# Mutations in a nanobody modelled against a DUF4198 domain-containing protein

The binder covers a surface made mostly of loops, with a short stretch of strand, on a DUF4198 domain-containing protein from a Solirubrobacterales bacterium. The binder is a nanobody (VHH), and both chains are numbered sequentially, without an antibody numbering scheme.

Target sequence: MPATFVIRAGERLSPSSVSSPAFLAVQLTVVSADGRPHRGLLRAPKAYSLSVASGGRASVLVPGLRAGRYGLEIDGARRGTLIIGAAPGP

Starting nanobody: QVQLQESGGGLVQAGGSLRLSCAASGNIFRIYAMGWYRQAPGKEREFVAGITSDGDTDYADSVKGRFTISRDNAKNTVYLQMNSLKPEDTAVYYCAVVASLRGSPGRFSTYWGQGTQVTVSS

Predicted starting complex, target first:
Amino acid sequence: MPATFVIRAGERLSPSSVSSPAFLAVQLTVVSADGRPHRGLLRAPKAYSLSVASGGRASVLVPGLRAGRYGLEIDGARRGTLIIGAAPGP
Amino acid sequence: QVQLQESGGGLVQAGGSLRLSCAASGNIFRIYAMGWYRQAPGKEREFVAGITSDGDTDYADSVKGRFTISRDNAKNTVYLQMNSLKPEDTAVYYCAVVASLRGSPGRFSTYWGQGTQVTVSS
């Protein structure tokens, strides 16, 4: 399942959240659309890091996760959310 | 690459039980997760139950307390014990396995079974 976040000017992610079904593999992709290099970090039970070159993209494979909300940090700041289970909480 | 063999589906009366099995084989390096999805006619495929390699489980709210997922690591097999079946449980049930292959270390994919029909009559 693809999950793609695009970094825009002001370190805003577009979209800021992406949903994926539980217990399926997710290809997490982070794209630099602000012309700057970035570091991404997904806070799952195992941390997943990405190094994104200026104007480039990076991907990491995340194995099946149980239902939950997992924070995506860009350059050390929480900017996005990976929502697992397709049915986000209230 | 990965072959999934599903079994255990069929026709059952409401209140009955079925046990689904899914055996994964092939050039498998590691299994990270196994689980079950289902799709009823005219509906989207929905999550039923999953189990991680660490033994963590989760269930859809609609099946909690009635269905139990388990696995046999020696056989790379996942089971779904379905008790107190309702007509609403009628669907094609799909096995899903997240695994990596020996020829591609560090890479993994989700593999799907062909599905097995479960029909619960009232």

All structures and effects described here are computed predictions, and none has been checked by experiment. Each step mutates the best nanobody so far, called the baseline, and is compared with it.

## 1. Y32N, A33D and T110V

Combining Y32N and A33D in CDR1 with T110V in CDR3 is predicted to diminish binding sharply. In the baseline, Tyr32 packs against target Pro63, Ala33 grazes target Phe23 and Gly64, and Thr110 hydrogen-bonds to the backbone of target Ala25. The variant has no reliable pose. Losing a ring, placing a charge near a phenylalanine and removing a hydroxyl could each contribute.

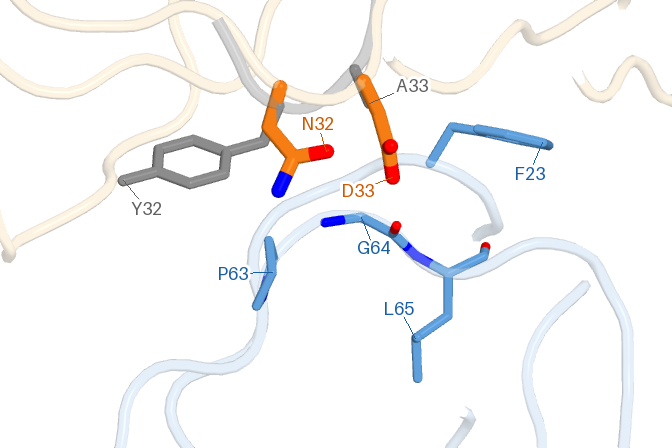
A33D and Y32N overlaid on the baseline pose near target Phe23, Pro63 and Gly64, with old side chains gray, new ones orange and target residues blue. The close-ups each come from a single predicted structure, whose polar contacts are dashed; only those that persist from model to model count as bonds in the text.

## 2. D58Y

With D58Y in CDR2, predicted affinity is far lower. Asp58 lies against target Phe23, but the tyrosine variant cannot be placed with confidence. Although two aromatic rings can pack well together, this position may need a shorter side chain or a negative charge.

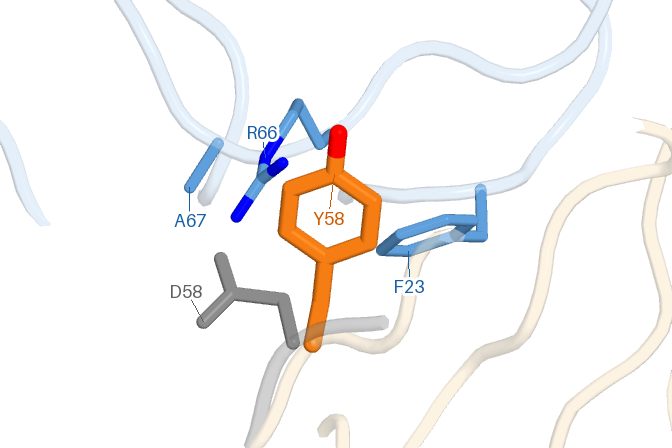
D58Y overlaid on the baseline pose beside target Phe23, Arg66 and Ala67.

## 3. T52N, D56S and G106D

T52N and D56S in CDR2, together with G106D in CDR3, send computed binding steeply down. Before mutation, Thr52 packs on target Phe23, Asp56 brushes target Phe23 and Arg66, and Gly106 has no consistent partner. Afterwards, no dependable arrangement emerges. Asparagine lacks threonine's methyl group and serine lacks aspartate's attraction to arginine, but the effects cannot be separated.

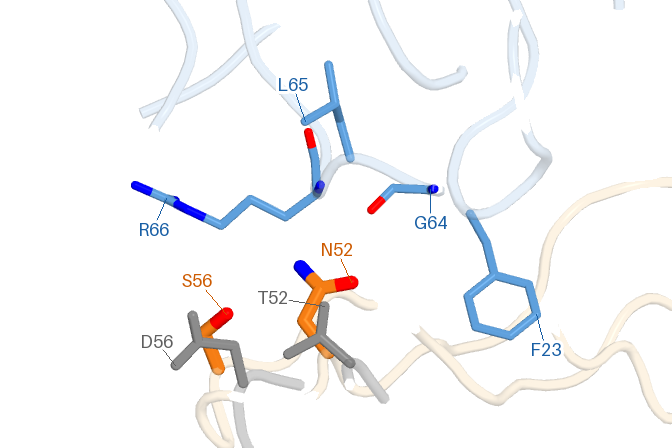
T52N and D56S with target Phe23, Gly64, Leu65 and Arg66.

## 4. G50W, D58Y and F108V

G50W and D58Y in CDR2, plus F108V in CDR3, give much lower predicted affinity. Baseline Gly50 just reaches target Phe23, which Asp58 also contacts, while Phe108 spans target Ala25, Leu61, Val62 and Pro63. Valine would probably cover less of that patch, though the variant's placement is too uncertain to tell. D58Y is already very damaging alone, so little can be concluded about the other mutations.

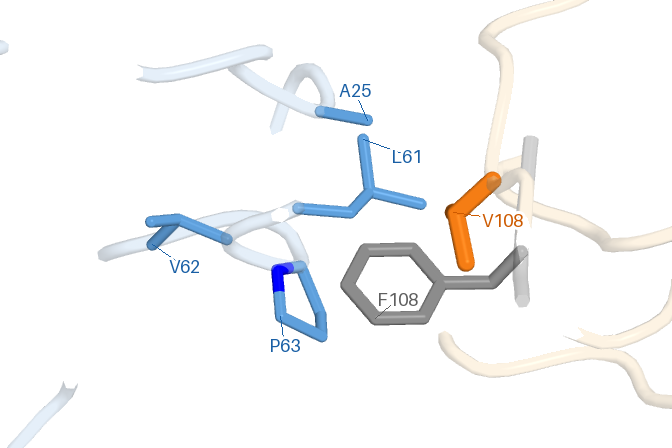
F108V with target Ala25, Leu61, Val62 and Pro63.

## 5. V98F

The CDR3 mutation V98F is predicted to diminish binding greatly. Val98 nestles against target Leu24 and Ala25, whereas phenylalanine leaves the model without a convincing complex. Both side chains are nonpolar, which suggests that the ring is too large or the wrong shape for this space.

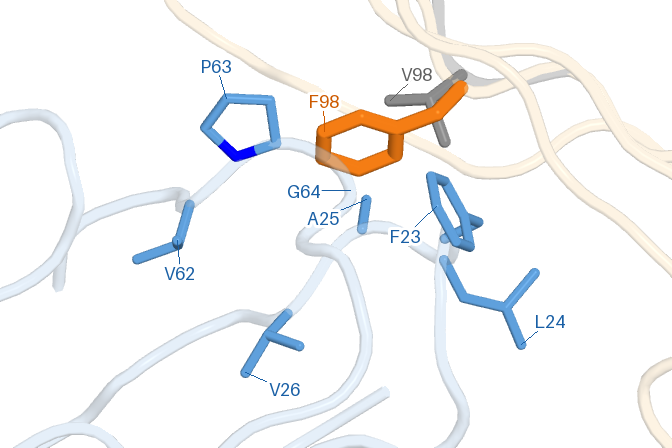
V98F overlaid on the baseline pose near target Phe23, Leu24, Ala25 and Pro63.

## 6. S109H

After S109H in CDR3, computed binding is essentially unchanged. Serine and histidine both make only glancing contact with target Ala25, so this side chain appears to be peripheral. The starting design remains the baseline.

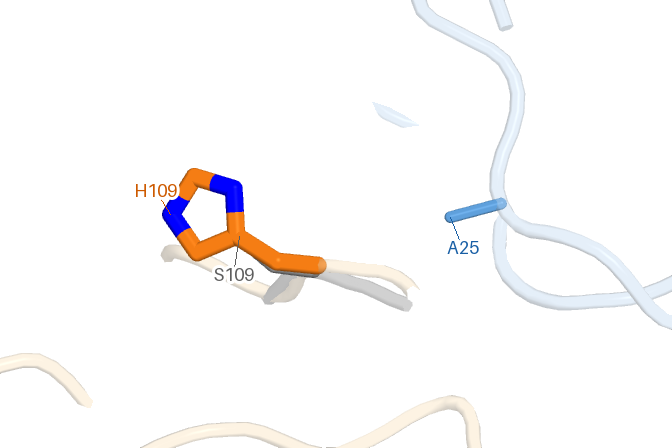
S109H beside target Ala25.

## 7. A96T

A96T, at the base of CDR3, is predicted to boost binding. Ala96 scarcely reaches target Leu24, but Thr96 packs against it. The slightly larger, branched side chain probably fills a gap beside the leucine. A96T enters the baseline.

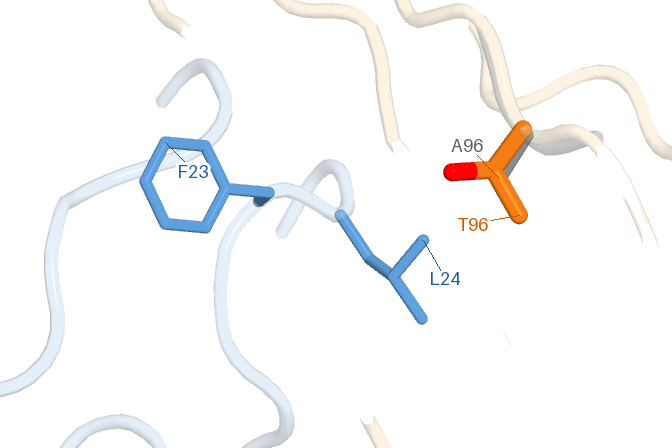
A96T with target Phe23 and Leu24.

## 8. G50E

Computed binding goes down sharply with G50E in CDR2. Gly50 makes light contact with target Phe23, and the glutamate variant finds no well-defined pose. Adding a side chain here may crowd the ring, and burying a charge beside it could add to the cost.

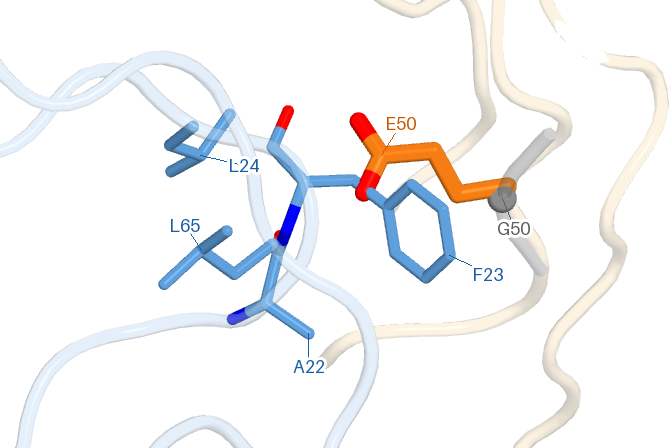
G50E overlaid on the baseline pose near target Ala22, Phe23 and Leu24.

## 9. G50V

For G50V, at the same CDR2 position, predicted affinity is far lower. The light contact between glycine and target Phe23 again gives way to an uncertain placement. Valine is uncharged, so charge cannot be the whole explanation. Lack of room would account for glutamate and valine alike, and is consistent with the tryptophan in step 4.

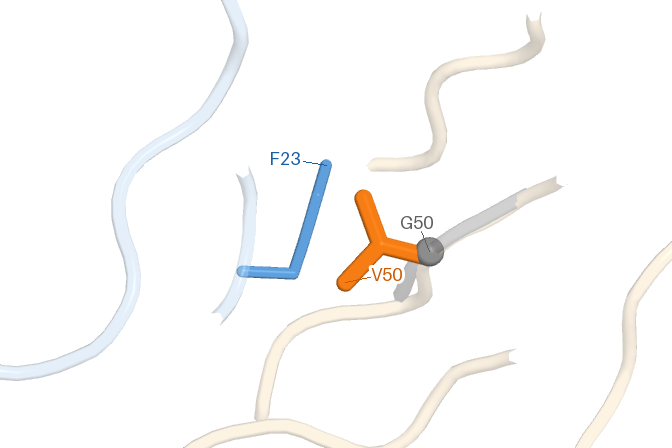
G50V overlaid on the baseline pose beside target Phe23.

## 10. A33V, D58W and F108K

A33V in CDR1, D58W in CDR2 and F108K in CDR3 are together predicted to diminish binding severely. In the current baseline, Asp58 packs on target Phe23 and Arg66, forms a salt bridge with that arginine and hydrogen-bonds to the backbone of target Ala67. Ala33 skims target Phe23 and Gly64, and Phe108 covers the nonpolar patch around target Leu61.

The variant yields no trustworthy pose. Tryptophan cannot form the salt bridge, lysine brings charge to a hydrophobic surface and valine adds bulk, so there are several possible causes.

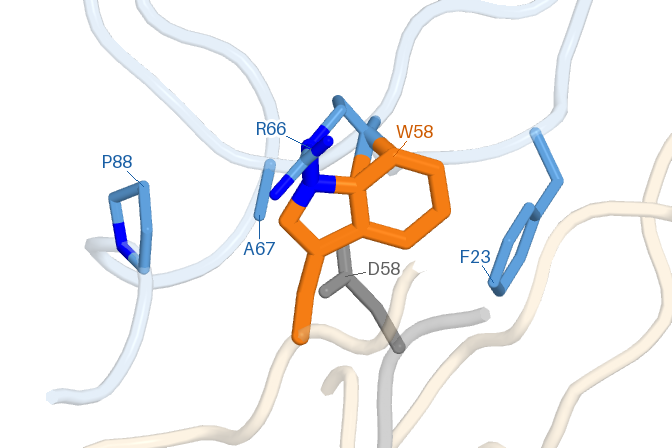
D58W with target Phe23, Arg66, Ala67 and Pro88.

## 11. T57Y

With T57Y in CDR2, computed binding goes up. Thr57 brushes target Arg66, and Tyr57 touches both that residue and target Phe23, though only lightly. Meanwhile, binder Asp58 loses its hydrogen bond to the backbone of target Ala67. These contacts do not clearly explain the gain. T57Y joins A96T in the baseline.

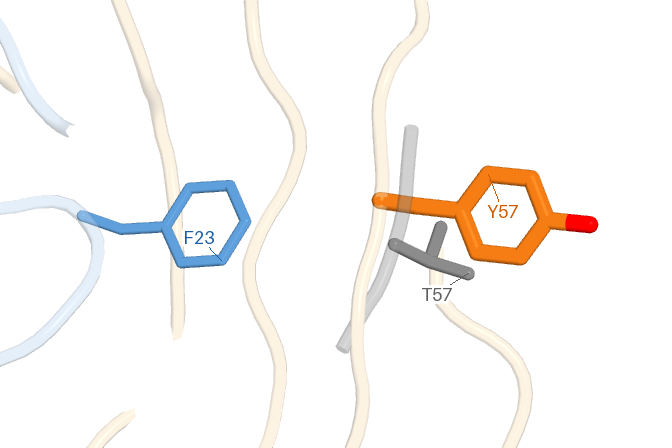
T57Y near target Phe23.

## 12. G106S

G106S in CDR3 leaves predicted affinity about level. Gly106 grazes target Leu61, while Ser106 has no persistent contact with the target. So faint an interaction apparently matters little, and the baseline stays as it is.

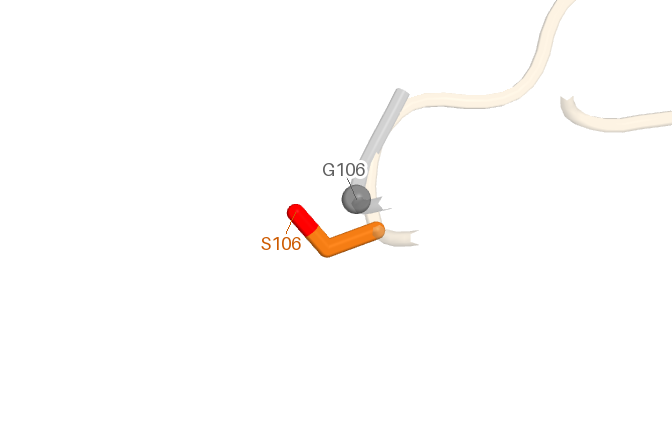
G106S, with no target residue close enough to be drawn.

## 13. R107N, F108W and T110L

The CDR3 mutations R107N, F108W and T110L bring a large drop in computed binding. In the baseline, Arg107 brushes target Leu61, and Phe108 lies across target Ala25 and Leu61 to Pro63. Thr110 packs on target Leu24 and hydrogen-bonds to the backbone of target Ala25. The mutated nanobody cannot be positioned reliably. Leucine has no hydroxyl and tryptophan may overfill the phenylalanine's site, but no mutation is isolated here.

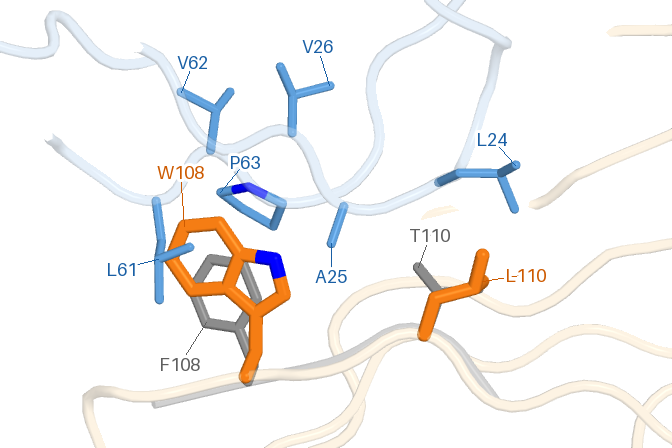
F108W and T110L overlaid on the baseline pose near target Leu24, Ala25, Leu61 and Pro63.

## 14. I51V, T96E and R107F

When I51V in CDR2 accompanies T96E and R107F in CDR3, predicted affinity is much lower. Ile51 and Arg107 only skim target Phe23 and Leu61, respectively, whereas Thr96 packs against target Leu24. How the variant would sit is unresolved. A long, charged glutamate beside the leucine is a plausible cause, although the other mutations cannot be excluded.

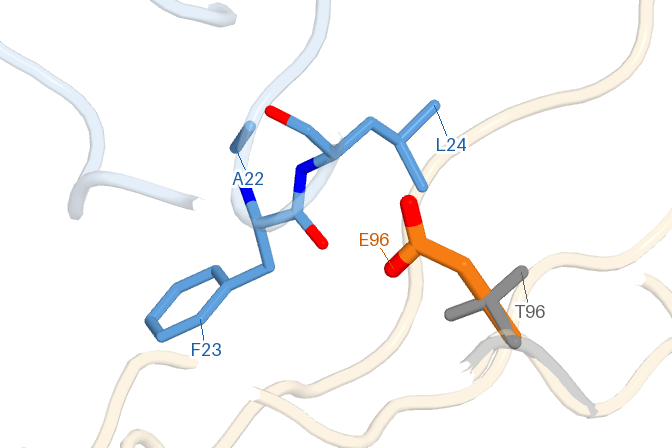
T96E overlaid on the baseline pose near target Ala22, Phe23 and Leu24.

## 15. I51L, G106S and R107W

I51L in CDR2, with G106S and R107W in CDR3, is predicted to boost binding. Position 51 keeps its faint contact with target Phe23, as does position 106 with target Leu61. Trp107, however, packs against target Leu61, which Arg107 hardly reaches. A broad aromatic ring suits a leucine, and G106S alone is neutral in step 12, so tryptophan is a likely contributor, though its effect is not separated from the others. All three mutations are carried forward.

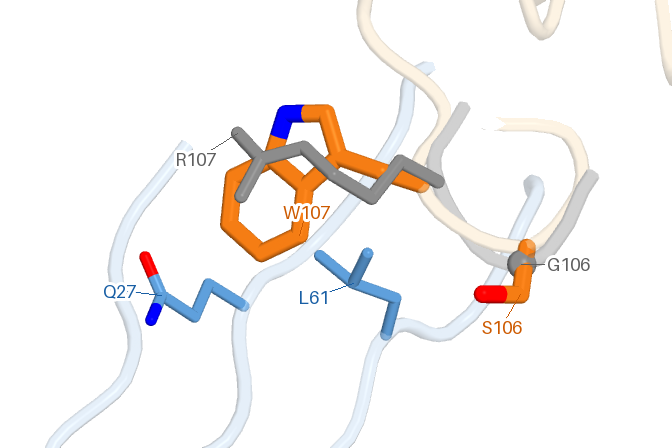
R107W and G106S with target Gln27 and Leu61.

## 16. T110V

T110V alone, in CDR3, makes computed binding go down steeply. Val110 still packs on target Leu24, but the hydrogen bond from Thr110 to the backbone of target Ala25 disappears. Binder Tyr37 and Thr96 also lose their packing on target Leu24, and binder Val98 loses its packing on target Pro63.

Valine resembles threonine in shape, with a methyl in place of the hydroxyl, so that hydroxyl probably holds the surrounding interface in position. Its removal may also contribute to the losses in steps 1 and 13. The baseline keeps Thr110.

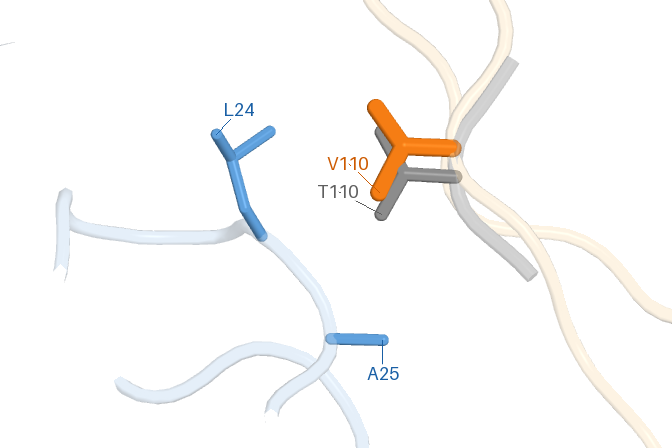
T110V with target Leu24 and Ala25.

## The resulting design and what the target favors

The best design is the one from step 15, carrying I51L, T57Y, A96T, G106S and R107W. Its predicted affinity is far higher than that of the starting nanobody, and its interface is modelled with moderate confidence.

Final nanobody: QVQLQESGGGLVQAGGSLRLSCAASGNIFRIYAMGWYRQAPGKEREFVAGLTSDGDYDYADSVKGRFTISRDNAKNTVYLQMNSLKPEDTAVYYCTVVASLRGSPSWFSTYWGQGTQVTVSS

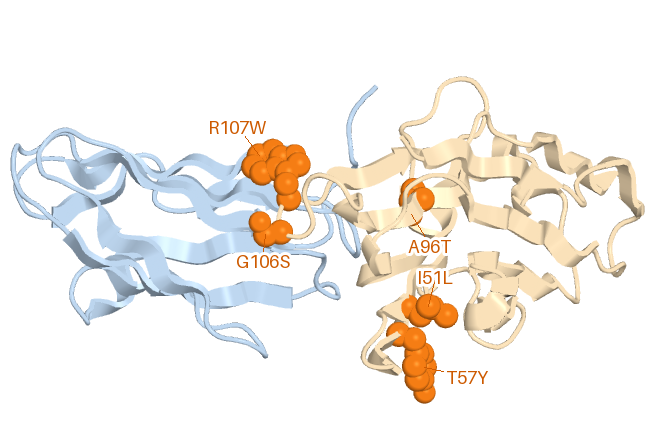
The whole final complex, with the target pale blue, the binder pale orange and side chains that differ from the start as orange spheres.

The predictions favor closely fitted, largely nonpolar packing around target Phe23, Leu24 and Ala25. Binder Phe47, Thr52 and Asp58 meet the phenylalanine, while the compact, branched Thr96 and Val98 join framework Tyr37 and Trp112 at the leucine. Aromatic side chains suit the neighboring target patch from Leu61 to Pro63, which is covered by binder Tyr32, Trp107 and Phe108. Framework Tyr37, Arg45 and Trp112 also pack on target Pro88.

Polar groups are favored where they have a specific partner. The clearest case is the hydroxyl of binder Thr110 at the backbone of target Ala25. Binder Tyr37 also hydrogen-bonds to the backbone of target Ala22, and binder Asp56 and Asp58 form salt bridges with target Arg66.

The models argue against replacing binder Gly50 with larger residues, putting an aromatic ring at position 58 or 98, or removing the hydroxyl at 110. Keeping Phe108 and avoiding charge at 96 also look prudent, though that evidence comes only from combined mutations. Lightly contacting positions such as 57, 106 and 109 appear to leave more room for change.